User: The target is a DUF1905 domain-containing protein from Pseudomonadota, and the binder is a nanobody.

Target sequence: MLDETFRAKVWTQESTGAWHFVTLPANLSKRIRTLTAGQLKPFGSFRVKARTGLTRWETSLFHDSKRDAFLLPVKADVRRKEKIKIGDAIEVSVSFDLPG

Starting nanobody: QVQLQESGGGTVQPGGSLKLSCSAAPEISPSLKTMGWFRQAPGQEREFVAGIILELELLYYADSVKGRFTISRDNAMNAVYLQMNSVKAEDTAVYYCAAGRLYGYVSDLDEYDYWGQGTQVTVSS

Backbone model:
């Protein structure tokens, strides 16, 4: 099981859906790619559990090949409960089971 | 009823280009999260070529086509395209469009709910 905590700023893409994300740090993204490359078929996304402050949620961790990093959606109900806005730096924990 | 329809297949010379299209029926289009292209040559297993997470426009490619093929979408038509450039003999295959209603591994055949009938691409001199 991987369980990691990091700080990142919330950003958004103005495309359909107005998704809000944090980008995982480069060193953590590299570790995840290494741990998942042969087992999880790293094309696309996989399920994770996330937490910030007092709020937990389950979502997908998306690989973004352009950024060479993983993106974590910060859902609207999480943002409302924790009073998170675009540009805020937040401390986020992610966890998932390693394959196999 | 056809839910995914491929078009654009044909014969192309090595080094040439070809553009494949896949359109989703209106009945399924609102539910789709992912679309992808797969291919199968005679005697081979169906293999991943390219995929897209539609709403996020995140793009994925098999190593064998990276730099030569480009996947793109048309939001208005809920269609995806595969631009094939610098084609090689090993690109000869039936190309299948696939679409899924859940996020997951775009390279995994089991992650897709809908499949097209396939379109033949033949690379020959």
């Amino acid at each position: 099981m991987l369980d990691e905590t990091f700080r990142a700023k919330v950003w958004t893409q103005e495309s359909t859906g107005a998704w809000h994300f944090v980008t995982l740090p480069a060193n953590l993204s590299k570790r995840i790619r290494t741990l998942t490359a042969g087992q999880l078929k790293p094309f696309g996304s996989f399920r994770v559990k996330a937490r910030t402050g007092l709020t937990r949620w389950e979502t997908s961790l998306f690989h973004d090949s352009k950024r060479d990093a993983f993106l974590l959606p910060v859902k609207a109900d999480v943002r409302r409960k924790e009073k998170i806005k675009i540009g805020d730096a937040i401390e986020v924990s992610v966890s998932f089971d390693l394959p196999g | 009823q056809v839910q995914l329809q491929e078009s654009g297949g044909g014969t192309v010379q090595p080094g040439g280009s070809l553009k494949l299209s896949c359109s989703a029926a209106p009945e399924i289009s609102p539910s789709l999260k992912t679309m992808g292209w797969f291919r199968q040559a005679p005697g081979q297993e169906r293999e991943f070529v390219a995929g897209i997470i539609l709403e996020l426009e995140l793009l994925y490619y098999a190593d064998s086509v990276k730099g030569r093929f480009t996947i793109s979408r048309d939001n208005a038509m809920n269609a995806v395209y595969l631009q094939m450039n610098s084609v090689k003999a090993e690109d000869t295959a039936v190309y299948y469009c696939a679409a899924g209603r859940l996020y997951g591994y775009v390279s995994d055949l089991d992650e897709y709910d809908y499949w097209g009938q396939g379109t033949q691409v033949t690379v020959s001199s």

How does this design sit on the target?

Reply: All structures and binding changes here are computed by a model that judges predicted interfaces; none is measured. Numbering is sequential along each chain, not by an antibody scheme.

In the binder's CDR2, Ile53, Leu56 and Leu58 gather around target Phe62, joined by Tyr103 from CDR3. Binder Glu55 hydrogen-bonds to target Trp19, and binder Tyr60 to the backbone of target His63. In CDR3, Gly104 and Val106 pair backbone to backbone with target Ser45 and Phe43, while the binder's Tyr105 rests on target Leu40 and Phe46.

User: What does Leu56Gln/Tyr105Val do to the binder?

Reply: It is predicted to weaken binding greatly. Leu56 lies against target Trp19, Phe21 and Phe62, and Tyr105 against target Leu40 and Phe46, but the mutant cannot be placed reliably. Either a polar amide among aromatic rings or the smaller valine could be responsible.

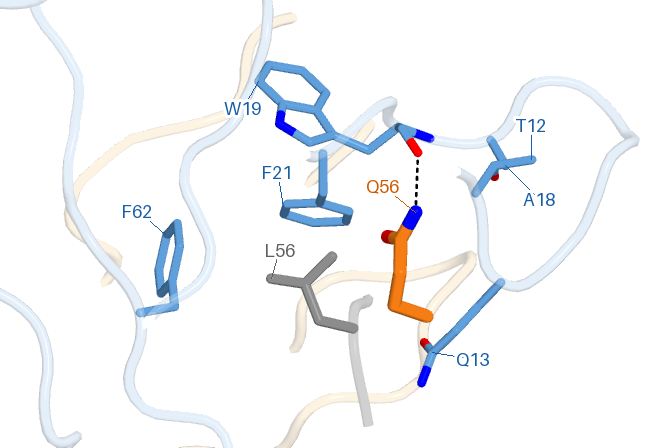
Binder mutation Leu56Gln, with the old side chain gray, the new one orange, and target residues including Trp19, Phe21 and Phe62 blue. Only one of the repeated predictions is pictured each time, with dashes for its possible hydrogen bonds; only those that persist from model to model count as bonds in the text.

User: And Tyr103Met?

Reply: Predicted affinity decreases sharply. Tyr103 leans on target Phe62, and a flexible thioether may be a poor substitute for a flat ring there. The methionine's own contacts are uncertain.

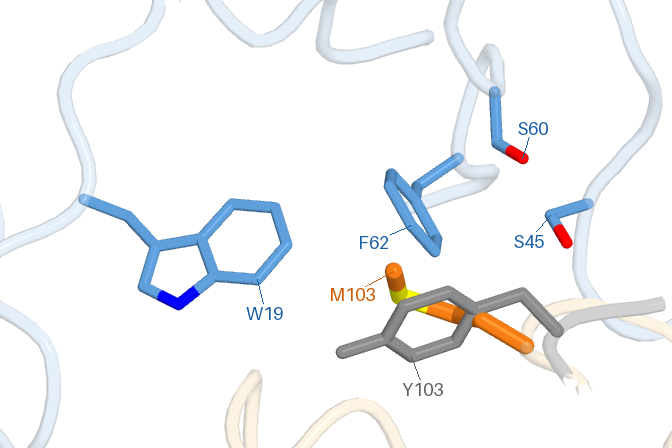
Tyr103Met laid onto the earlier design's pose, beside target Trp19, Ser45, Ser60 and Phe62.

User: What about Leu59Gly, in CDR2?

Reply: This mutant comes out far behind in the prediction, with no dependable binding mode. Leu59 only grazes target Ser65, so contacts don't explain the drop. Glycine might loosen the backbone between binder Leu58 and Tyr60.

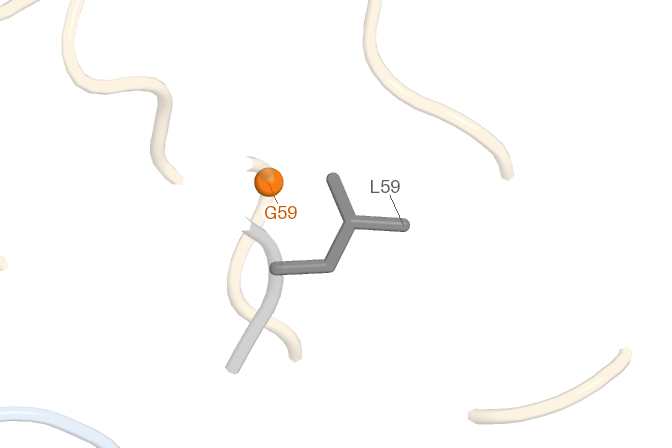
Leu59Gly, with no target residue near enough to be drawn.

User: How does Ser107Trp fare, in CDR3?

Reply: It is inferior by the score. The small serine just brushes target Lys41 and Phe43. A bulky indole may be hard to fit there, though the model leaves its placement unresolved.

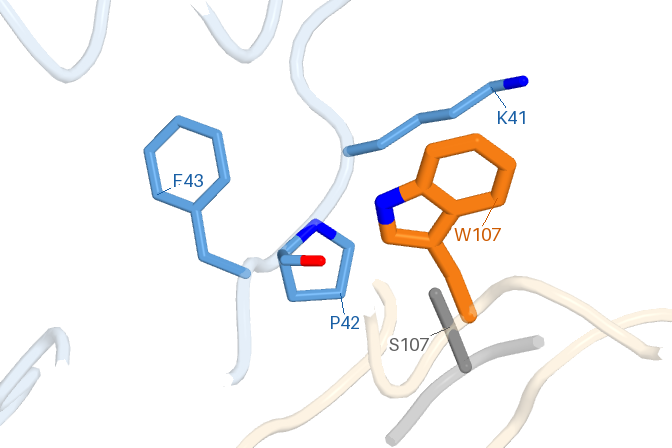
Ser107Trp beside target Lys41, Pro42 and Phe43.

User: What happens with Leu59Gln?

Reply: The predicted effect is negative, and the mutant's pose is uncertain. Leucine's faint contact with target Ser65 offers little explanation. The loss is smaller than with glycine, perhaps because having a side chain restrains the backbone.

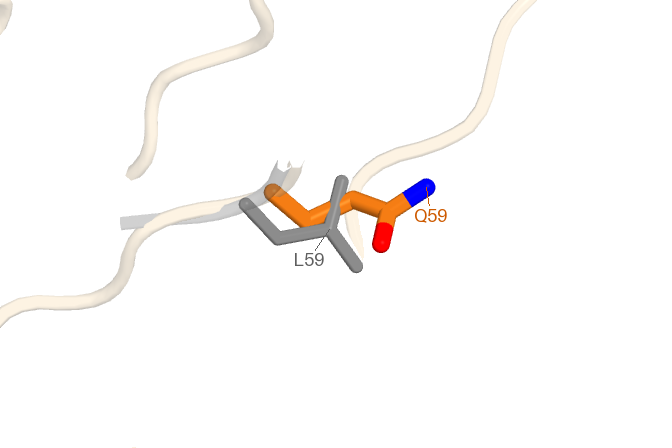
Leu59Gln, with no target residue within drawing range.

User: And Tyr60Arg/Tyr105Leu?

Reply: The pair is predicted to weaken binding severely. Tyr60 lies against target Phe43, Gly44 and His63, and Tyr105 against target Leu40 and Phe46. With these tyrosines replaced, no trustworthy pose emerges, and the mutations' shares cannot be separated.

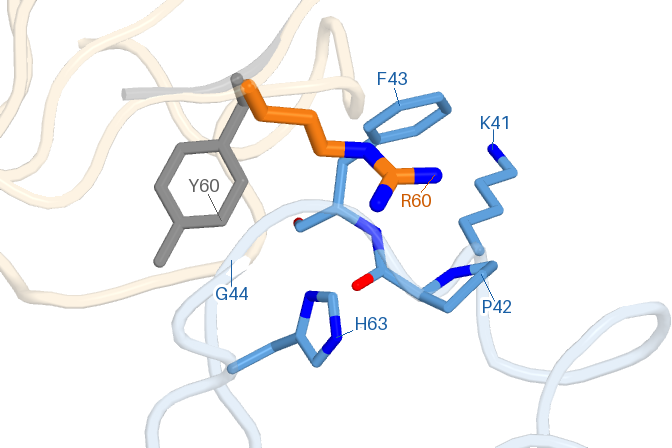
Tyr60Arg overlaid on the earlier design's pose, near target Phe43, Gly44 and His63.

User: What does Tyr60His do alone?

Reply: It falls far behind in the prediction, and its contacts are unresolved. Histidine is aromatic but shorter and more polar, so it may fail to cover target Phe43 and Gly44 while also reaching the target His63 backbone, as tyrosine does.

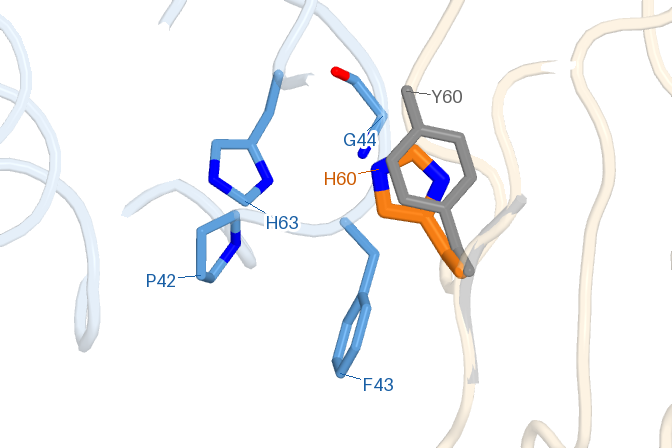
Tyr60His overlaid on the earlier design's pose, near target Pro42, Phe43, Gly44 and His63.

User: How about Val106Thr?

Reply: Predicted affinity decreases steeply. Val106 pairs with the backbone of target Phe43 and sits against target Gly44; the mutant has no reliable placement. Threonine has nearly the same shape, which suggests that a hydroxyl is unwelcome in place of a methyl.

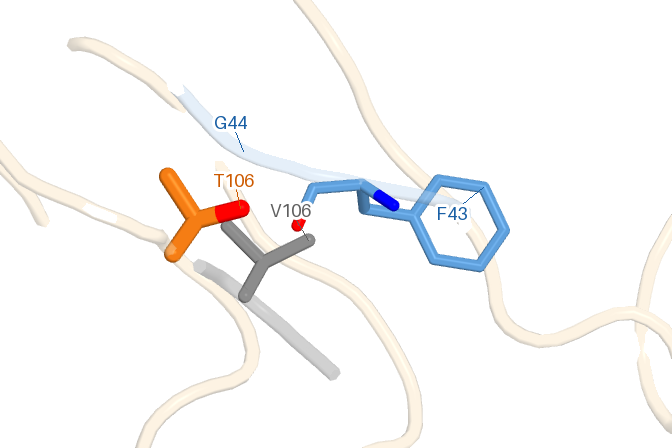
Val106Thr beside target Phe43 and Gly44.

User: And Leu59Lys?

Reply: It is inferior by the score, so the starting design remains the best design so far. Leucine hardly reaches target Ser65 and lysine's contacts are uncertain, leaving the cost of this long, charged side chain unexplained.

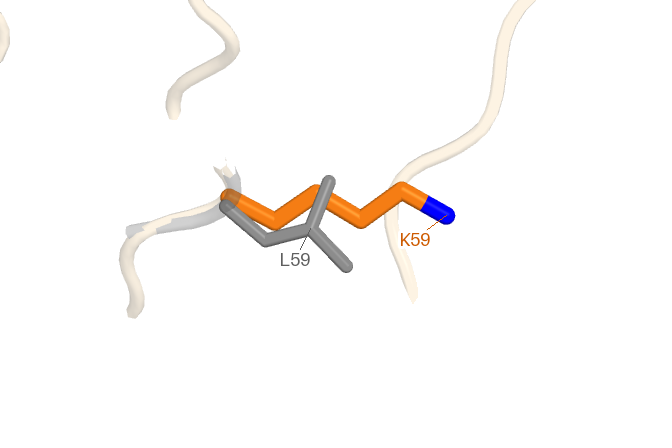
Leu59Lys, with no target residue close enough to show.

User: What about Leu59Thr/Ser107Gln?

Reply: This mutant is predicted to strengthen binding, and both mutations carry forward. Thr59, like leucine, only skims target Ser65, whereas Gln107 settles against target Phe43, which serine merely brushes. Binder Tyr105 gains contact with target Pro42, while binder Val106 loses target Gly44. Glutamine's longer reach is a plausible cause, but neither mutation is tested alone.

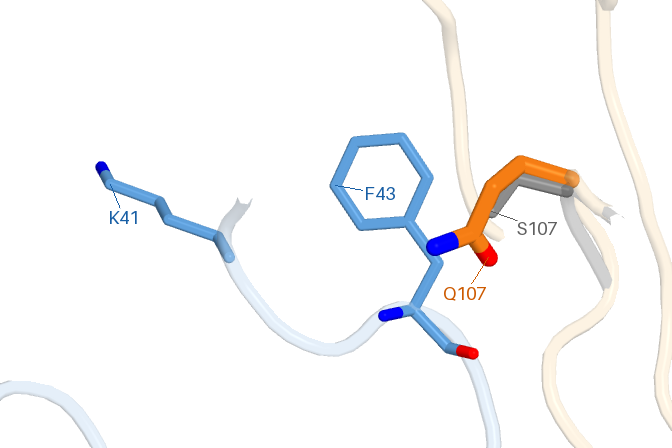
Ser107Gln beside target Lys41 and Phe43.

User: What does Leu56Ile do on that background?

Reply: Its predicted effect is strongly negative. Leucine nestles among target Trp19, Phe21 and Phe62, while the mutant finds no convincing pose. Isoleucine is also hydrophobic but branches nearer the backbone, which may fit poorly in this version of the binder.

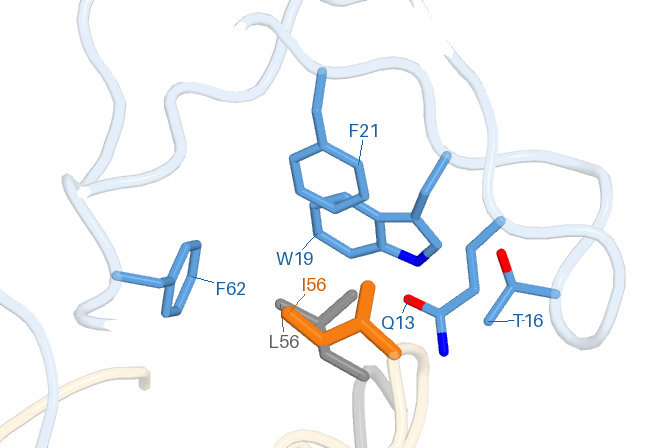
Leu56Ile near target Gln13, Thr16, Trp19, Phe21 and Phe62.

User: And Tyr105Trp?

Reply: Predicted affinity increases, making this the best design so far. In the preceding design, Tyr105 rests on target Pro42. Trp105 keeps that contact and extends across target Thr36, Phe43, Gly44 and Phe46, so the broader ring probably fills this surface more completely.

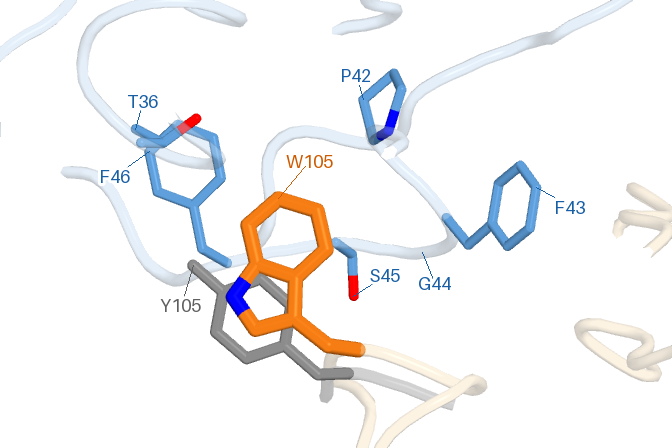
Tyr105Trp among target Thr36, Pro42, Phe43, Gly44, Ser45 and Phe46.

User: How does Leu58Ser compare?

Reply: It is far inferior by the score. Leu58 lies against target Phe62 and Asp64, and a short, polar serine probably cannot cover the same surface. The mutant's placement is too uncertain to confirm that.

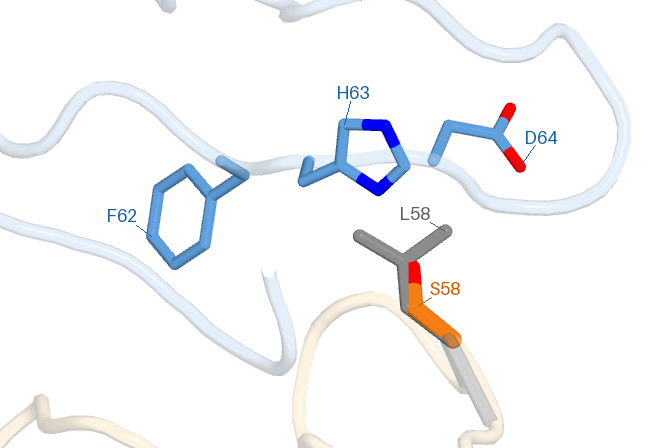
Leu58Ser laid onto the earlier design's pose, beside target Phe62, His63 and Asp64.

User: What about Gln107Glu?

Reply: It is predicted to weaken binding substantially. In the best design so far, Gln107 touches target Phe43 and hydrogen-bonds to the backbone of target Lys41. Glutamate lies against both residues but loses the bond. It cannot donate a hydrogen bond as the amide can, and the nearby lysine's charge apparently does not compensate.

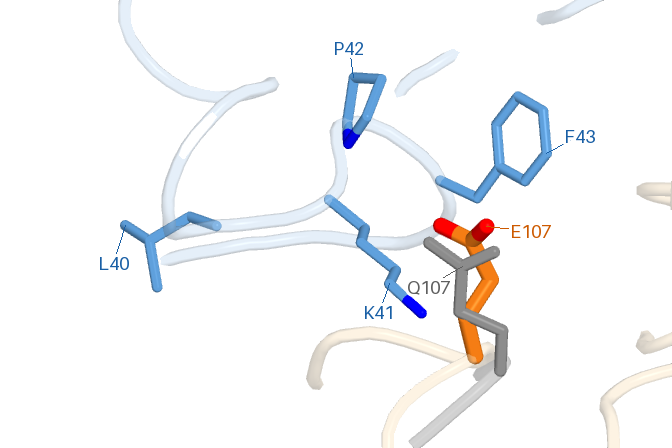
Gln107Glu beside target Leu40, Lys41, Pro42 and Phe43.

User: And Leu56Gln/Tyr103Ser?

Reply: The prediction puts this mutant far behind, without a settled pose. Leu56 now touches target Thr16, Trp19, Phe21 and Phe62, and binder Tyr103 shares that phenylalanine at 62. Both mutations remove nonpolar surface from the aromatic patch, so either could contribute.

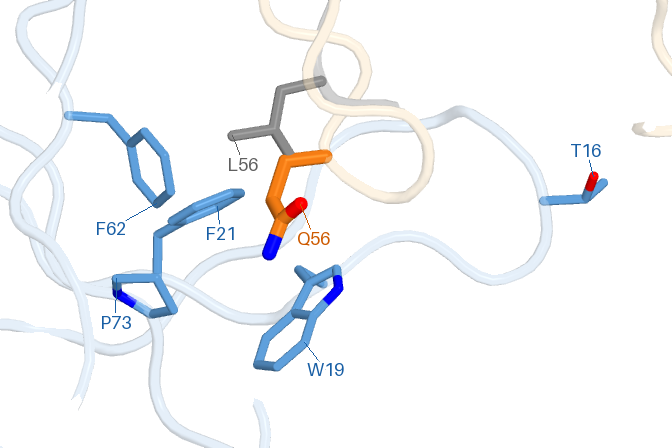
Leu56Gln near target Thr16, Trp19, Phe21, Phe62 and Pro73.

User: What happens with Leu56Ile/Glu57Gly?

Reply: It comes out ahead in the prediction and becomes the best design so far. Ile56 keeps target Trp19, Phe21 and Phe62, loses target Thr16, and hydrogen-bonds through its backbone to target Gln13. Binder Ile53 loses target Gly44, and binder position 57 has no lasting contact before or after.

Glycine may let the loop accommodate isoleucine, whose earlier predicted effect alone is strongly negative. But the binder has also gained Trp105 since then, so glycine's role remains an inference.

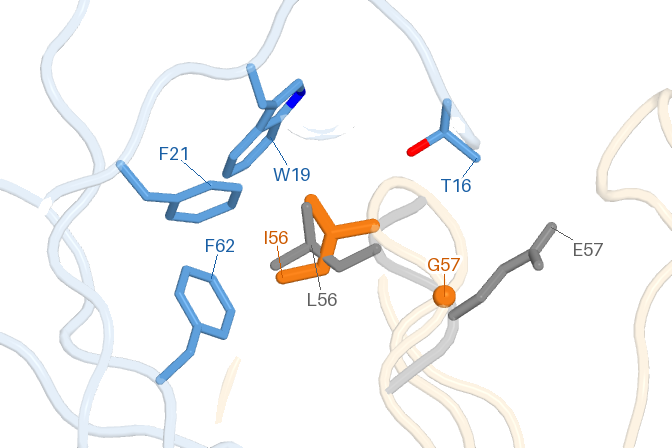
Leu56Ile/Glu57Gly near target Thr16, Trp19, Phe21 and Phe62.

User: And Arg101Lys/Tyr103Phe?

Reply: Predicted affinity is essentially unchanged, so neither mutation is kept. Position 101, in CDR3, makes no consistent target contact either way. Phe103 retains target Phe62 and adds target Trp19, while binder Glu55 loses its hydrogen bond to that tryptophan. The tyrosine hydroxyl looks dispensable, although opposing effects could be cancelling.

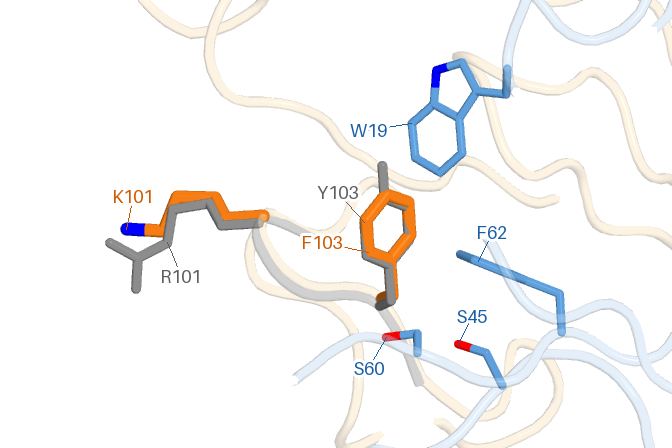
Arg101Lys/Tyr103Phe with target Trp19, Ser45, Ser60 and Phe62.

User: Which design is best overall?

Reply: The one carrying Leu56Ile/Glu57Gly/Leu59Thr/Tyr105Trp/Ser107Gln. It comes out far ahead of the start in the prediction, with a confidently modelled interface. Its framework also takes part: binder Phe48 touches target Phe43, and binder Asp63 forms a salt bridge with target Lys41.

Final nanobody: QVQLQESGGGTVQPGGSLKLSCSAAPEISPSLKTMGWFRQAPGQEREFVAGIILEIGLTYYADSVKGRFTISRDNAMNAVYLQMNSVKAEDTAVYYCAAGRLYGWVQDLDEYDYWGQGTQVTVSS

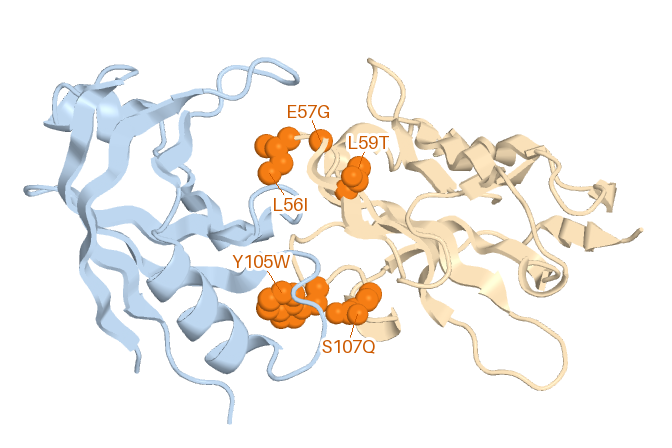
The whole final complex, with the target pale blue, the binder pale orange, and side chains that differ from the start as orange spheres.

User: What does this target want from a binder?

Reply: The predictions favor hydrophobic cover for the patch formed by target Trp19, Phe21 and Phe62. On the binder, that means Ile53, an aromatic ring at 103, Leu58 alongside, and an aliphatic residue at 56, where isoleucine is favored only in the design that also has Gly57 and Trp105.

Along the target stretch from Lys41 to Phe46, they favor binder Tyr60, a broad tryptophan at 105, nonpolar valine at 106 and a hydrogen-bond-donating glutamine at 107, with the backbones of binder Gly104 and Val106 paired to the target.

They disfavor polar replacements at binder positions 58 and 106, and possibly 56, along with histidine at 60, methionine at 103, and glutamate or tryptophan at 107. Even binder position 59, which scarcely meets the target, calls for care: the predictions accept leucine, or threonine alongside Gln107, but count against glycine, glutamine and lysine.